Mutations in a minibinder against an archaeal DUF424 domain-containing protein

Target, a DUF424 domain-containing protein from Archaea: MIAKIHEIDYRTILAVCDKEHLGKEFEEGEIFFKVSERFYKGKEVTKKELEELLQQADSINLFGNKCVEVALNQKLISEKNIILIKGIKHAQIYRV

Starting binder: QNLKQLNVTIYLEGKIAYYNVNAFLGEDGKVYLLDDGIVKTVKSKKEAIEYLKKRYKVKKVELQ

All structures and changes in binding are computational predictions, unconfirmed by measurement.

1. The sequence containing lysine in place of Tyr32 is predicted to bind about as tightly as the starting design, which remains the running best. Tyr32, on binder strand 5, rests against target Ile8. The candidate cannot be placed reliably on the target, so the lysine's contacts are unknown.

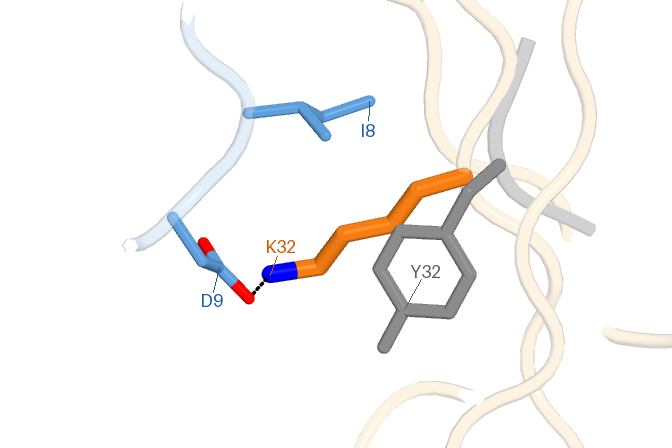
Lysine in place of Tyr32 near target Ile8 and Asp9, with the old side chain gray, the new one orange and target residues blue. Here and below, any dashes link polar atoms that lie close in one sampled model; the text goes by what most predictions agree on, which may be fewer bonds.

2. With glutamine in place of Gly37, the predicted affinity falls. This loop glycine only grazes target His6, Arg38 and Phe39. The new binding geometry is uncertain, but a side chain may crowd the site or strain the loop.

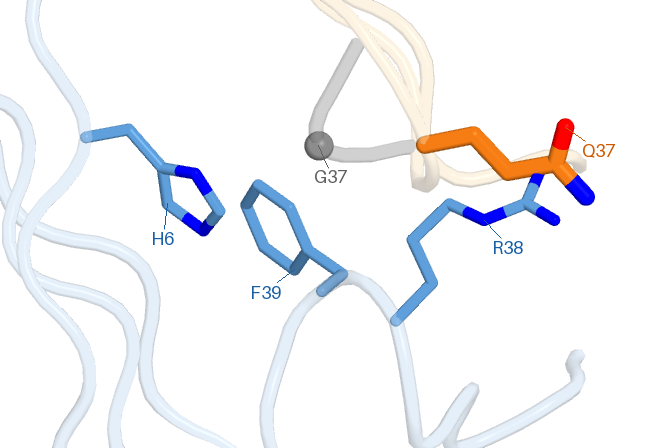
Glutamine in place of Gly37, overlaid on the earlier pose beside target His6, Arg38 and Phe39.

3. The candidate with alanine in place of Lys15 and aspartate in place of Asn20 is predicted to bind less avidly than the running best. Alanine removes a salt bridge from strand 3 to target Glu27, while aspartate puts charge in a loop that lay against target Phe33 and Phe39. No dependable complex emerges, and either mutation could be responsible.

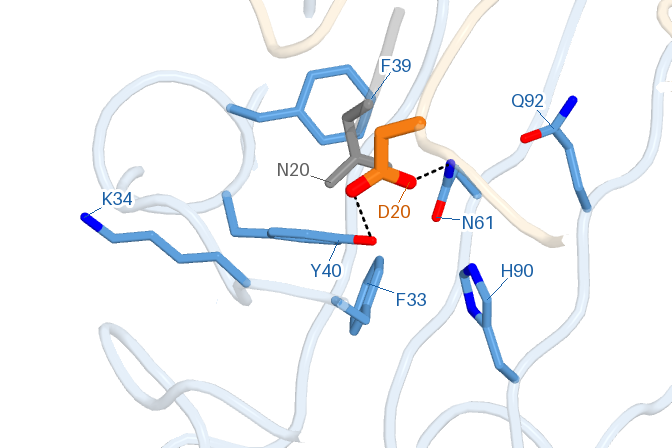
Aspartate in place of Asn20, with target residues including Phe33, Lys34 and Phe39.

4. The sequence containing asparagine in place of Asp36 is predicted to bind more loosely. The loop aspartate hydrogen-bonds to target Ser36. Asparagine's contacts are unresolved, but since it can also form hydrogen bonds, the loss of negative charge near target Arg38 is a plausible cause.

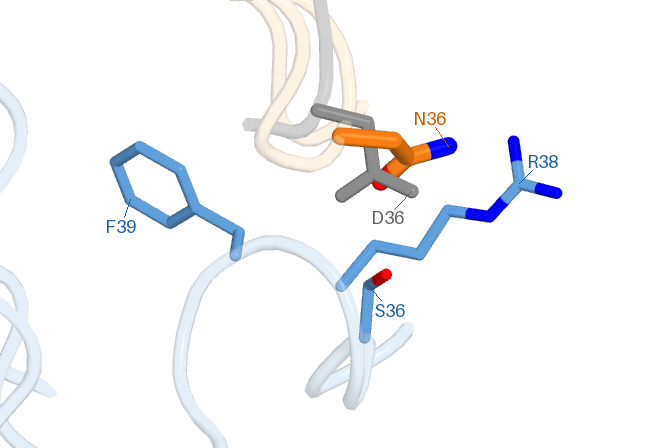
Asparagine in place of Asp36, with target Ser36, Arg38 and Phe39.

5. With lysine in place of Gln5 and alanine in place of Lys15, the computed affinity stays about where it was. Gln5, on strand 1, lies against target Tyr94; the new arrangement is uncertain. Unless Lys5 compensates, the bridge from Lys15 to target Glu27 seems dispensable, casting suspicion on Asp20 in candidate 3.

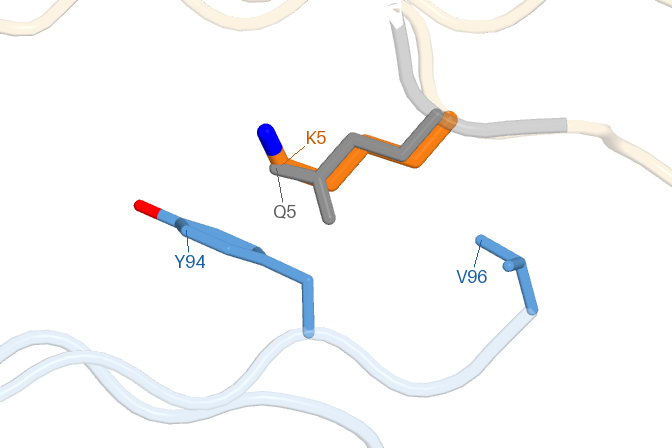
Lysine in place of Gln5, with target Tyr94 and Val96.

6. The candidate with glutamate in place of Gln5 and aspartate in place of Glu13 is expected to bind about as well as the running best, which stands. Glu5 still touches target Tyr94 and adds a hydrogen bond to target Ser59, while loop position 13 has no lasting contact in either form. Changes elsewhere may cancel out: for example, Tyr18 reaches target Ile83, but Lys15 loses its salt bridge.

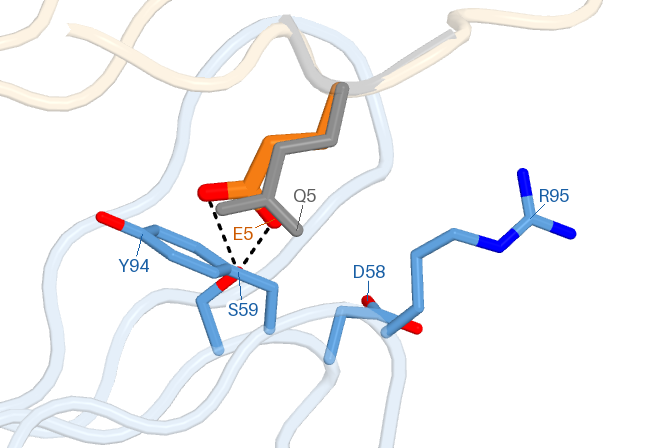
Glutamate in place of Gln5 near target Ser59 and Tyr94, with the old binder overlaid on the new pose.

7. The sequence containing leucine in place of Gly37 binds more loosely in the prediction, with no well-defined complex. Polar and hydrophobic replacements now both fare poorly beside target His6, Arg38 and Phe39, suggesting that this loop needs glycine's small size or backbone freedom.

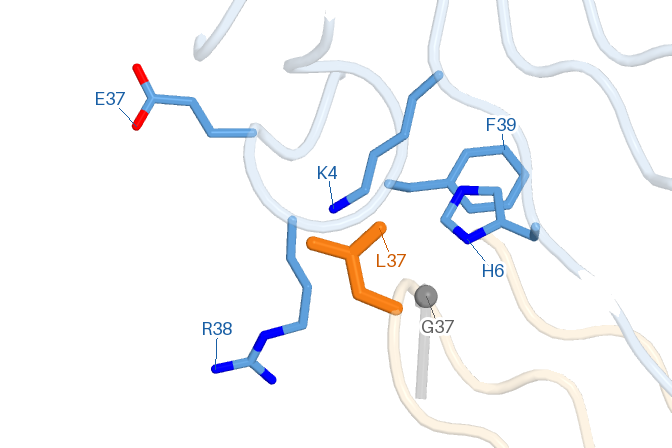
Leucine in place of Gly37, overlaid on the earlier pose near target His6, Arg38 and Phe39.

8. With methionine in place of Asn20 and tyrosine in place of Phe24, the predicted affinity drops. Asn20 adjoins target Phe33 and Phe39, and Phe24, on strand 4, meets target Ile8, Tyr94 and Val96. Methionine may be too long, or the hydroxyl unwelcome among nonpolar neighbors; no reliable structure distinguishes these possibilities.

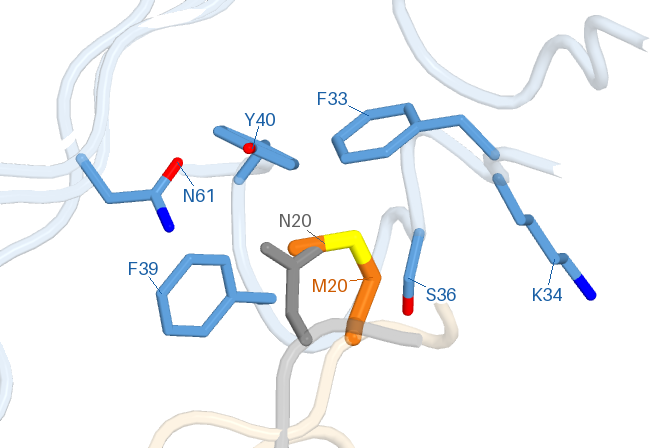
Methionine in place of Asn20, with target residues including Phe33, Ser36 and Phe39.

9. The candidate with glutamate in place of Asn22 and aspartate in place of Ile38 is predicted to bind far more avidly, and becomes the running best. On strand 4, position 22 exchanges its hydrogen bond and packing with target Tyr94 for hydrogen bonds to target Asn61 and Gln92. On strand 6, Asp38 forms a salt bridge with target Arg38, whose charge isoleucine could not complement. Binder Ile16 and Tyr18 also gain backbone hydrogen bonds to target Phe32 and Lys34, extending the strand pairing. These gains apparently outweigh lost contacts with target Val96 and a lost hydrogen bond to target Arg11, though neither mutation can be credited alone.

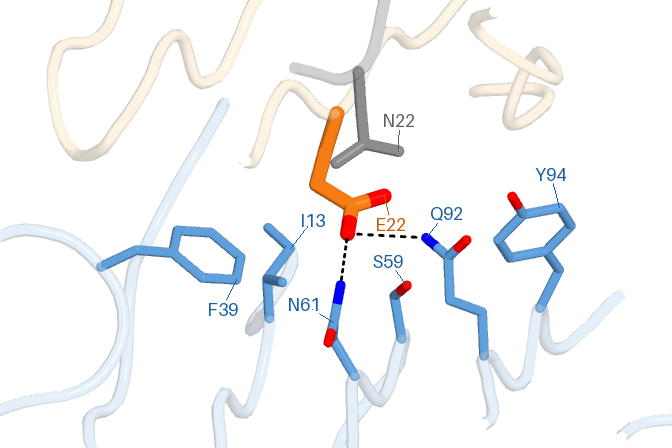
Glutamate in place of Asn22, with target residues including Asn61, Gln92 and Tyr94.

10. The sequence containing tyrosine in place of Leu33 is predicted to bind far more loosely. Leu33, on strand 5, scarcely reaches target Ile8 and the new complex is unresolved, so contacts do not explain the loss. The ring may disturb the binder's own packing.

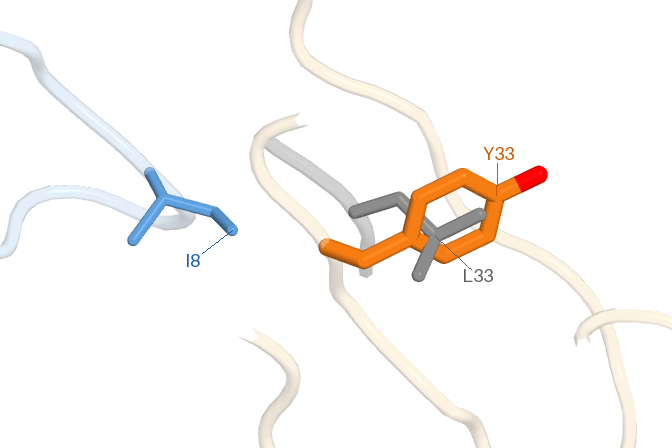
Tyrosine in place of Leu33, with target Ile8.

11. With lysine in place of Asn7, the computed affinity falls. Neither residue at this strand 2 position touches the target consistently, leaving the result unexplained.

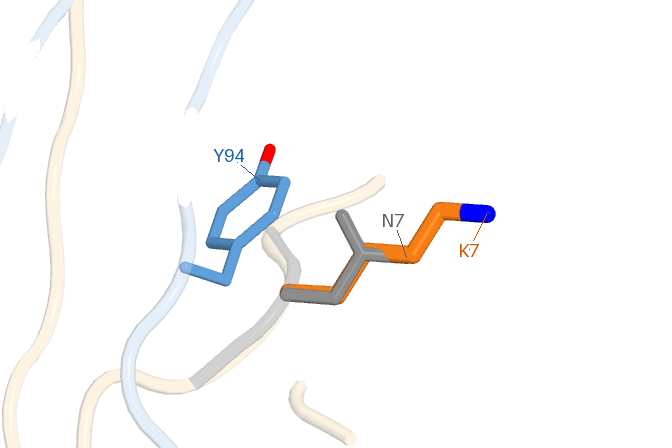
Lysine in place of Asn7, with target Tyr94.

12. The candidate with arginine in place of Lys15 is expected to bind less avidly than the running best. Arginine keeps the salt bridge to target Glu27 and the packing against target Glu30. The cost may lie elsewhere, as hydrogen bonds from Tyr18 to target Lys34 and from Glu22 to target Gln92 disappear.

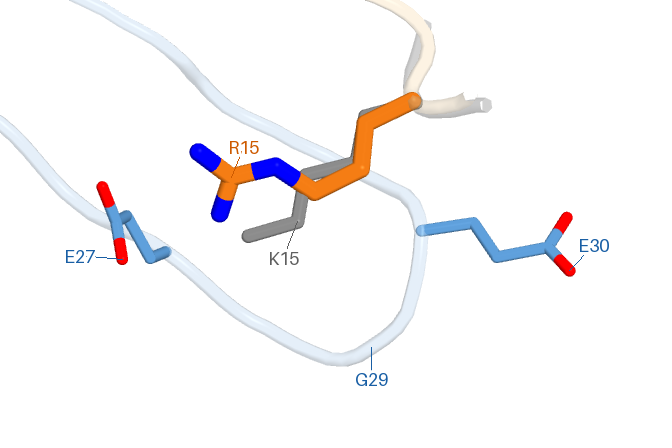
Arginine in place of Lys15, with target Glu27, Gly29 and Glu30.

13. The sequence containing threonine in place of Asp38 is modelled as binding more loosely. The salt bridge to target Arg38 becomes a hydrogen bond, binder Asp36 loses its own bridge to that arginine, and Glu22 loses its bond to target Gln92. This suggests that negative charge at binder position 38 matters beyond polarity alone.

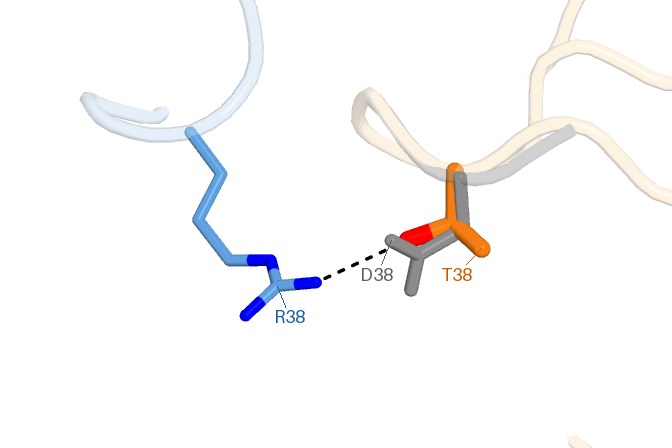
Threonine in place of Asp38, with target Arg38.

14. With proline in place of Ala17, the predicted affinity falls sharply. Ala17 only brushes target Phe32, but its strand 3 neighbors, Ile16 and Tyr18, pair with the target's backbone. Proline lacks an amide hydrogen and probably distorts this strand, although no trustworthy structure shows it.

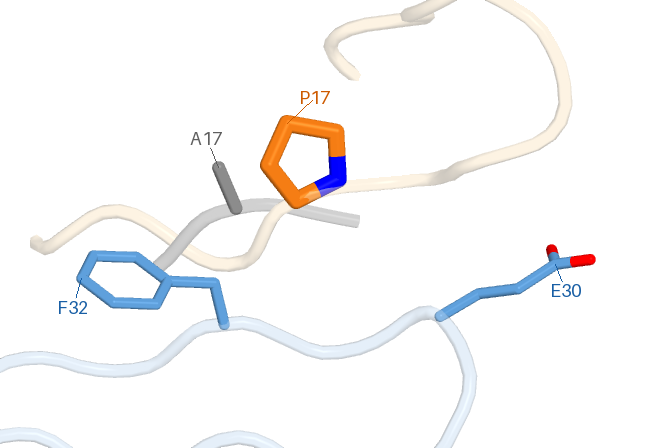
Proline in place of Ala17, with target Glu30 and Phe32.

15. The candidate with lysine in place of Tyr32, now alongside Glu22 and Asp38, is predicted to bind more avidly and becomes the running best. Lysine preserves the packing against target Ile8, presumably through its hydrocarbon stem, and adds a salt bridge to target Asp9. The same mutation is neutral in candidate 1, so its benefit appears to depend on the interface established in candidate 9.

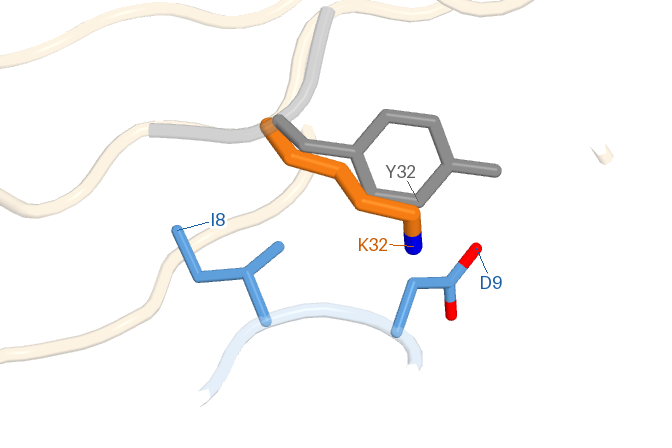
Lysine in place of Tyr32, with target Ile8 and Asp9.

16. The sequence containing leucine in place of Tyr19 is predicted to bind far more tightly and is carried forward. Both loop residues lie against target Phe32, but neighboring Asn20 now gains a hydrogen bond to target Ser36. The smaller side chain may let the loop settle more favorably while keeping its hydrophobic contact.

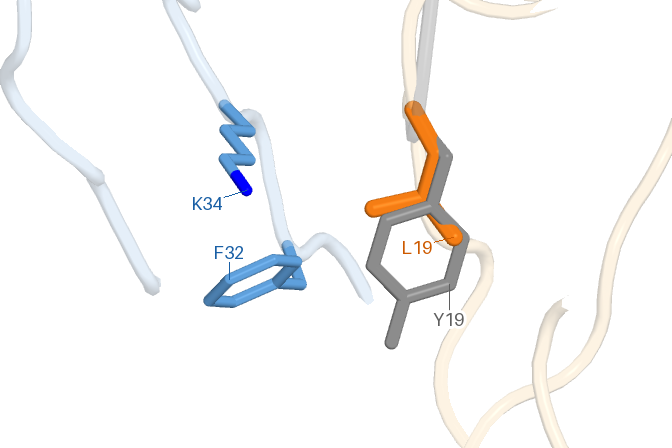
Leucine in place of Tyr19, with target Phe32 and Lys34.

17. With leucine in place of Asp36, the computed affinity drops steeply. In the running best, this aspartate hydrogen-bonds to target Ser36 and holds target Arg38 through a salt bridge, packing and a backbone hydrogen bond. Leucine's placement is uncertain, but its side chain offers neither charge nor hydrogen bonding, consistent with the milder loss from asparagine earlier.

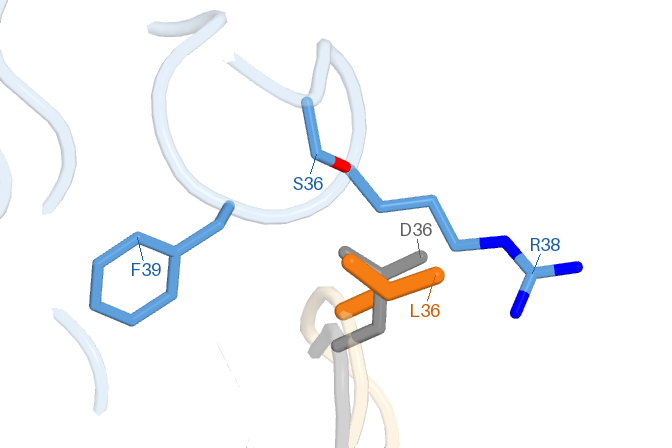
Leucine in place of Asp36, with target Ser36, Arg38 and Phe39.

18. The candidate with histidine in place of Tyr18 and methionine in place of Leu34 is expected to bind far less avidly than the running best. Tyr18 covers target Ile31, Phe33, Ile83 and His90, while Leu34, on strand 5, meets target His6, Ile13 and Phe39. A smaller, more polar ring or a more flexible chain could fit these patches poorly, but the complex is unresolved and the effects cannot be separated.

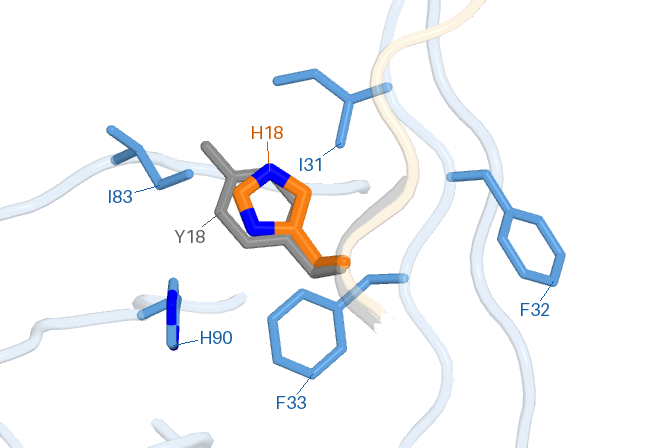
Histidine in place of Tyr18, with target Ile31, Phe32, Phe33, Ile83 and His90.

19. The sequence containing proline in place of Leu34 is predicted to bind far more loosely. No convincing binding mode emerges. Proline probably both disrupts strand 5 and gives up leucine's packing against target His6, Ile13 and Phe39.

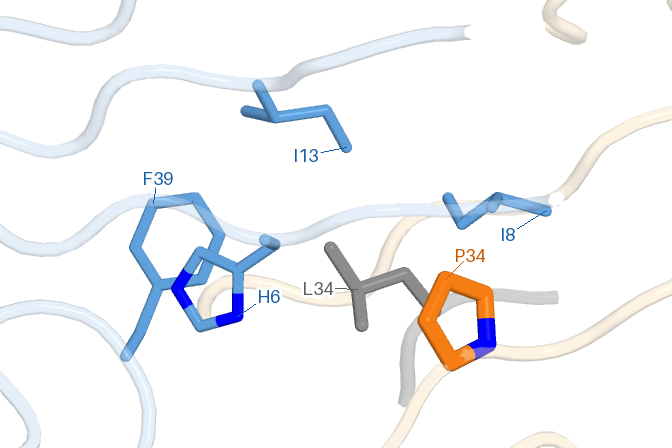
Proline in place of Leu34, with target His6, Ile8, Ile13 and Phe39.

The overall best is candidate 16, which carries the new residues Leu19, Glu22, Lys32 and Asp38. Its interface is confidently modelled, and its predicted binding is far better than that of the starting design.

Final binder: QNLKQLNVTIYLEGKIAYLNVEAFLGEDGKVKLLDDGDVKTVKSKKEAIEYLKKRYKVKKVELQ

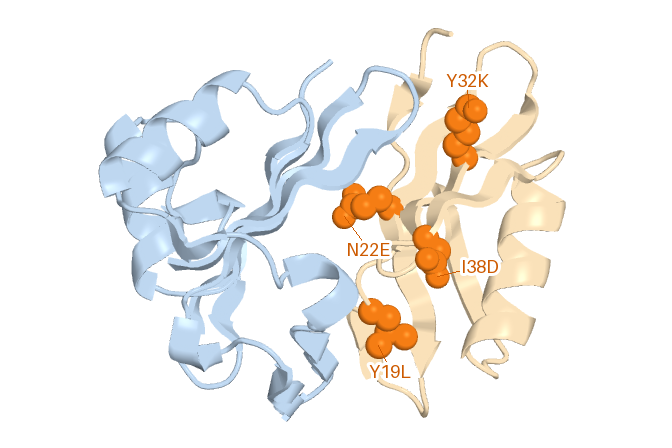
The final complex, with the target pale blue, the binder pale orange and side chains that differ from the start as orange spheres.

The predictions favor a binder that pairs its backbone, through Ile16 and Tyr18, with target Glu30, Phe32 and Lys34. Hydrophobic side chains accompany this pairing: Tyr18 against target Ile31, Phe33 and Ile83; leucine rather than tyrosine at position 19 against target Phe32; and Phe24 and Leu34 across target Ile8, Ile13 and Phe39. Among polar groups, they favor aspartates at binder positions 36 and 38 for target Arg38, and lysine at 32 for target Asp9. The favored design also has Asn20 bonding to target Ser36 and Glu22 to target Asn61, although neither is tested alone.

The predictions argue against proline at binder strand positions 17 and 34, larger residues at Gly37, and neutralizing either aspartate. They also disfavor arginine at binder position 15, tyrosine at 33 and lysine at 7, the last two despite those positions having little or no contact with the target.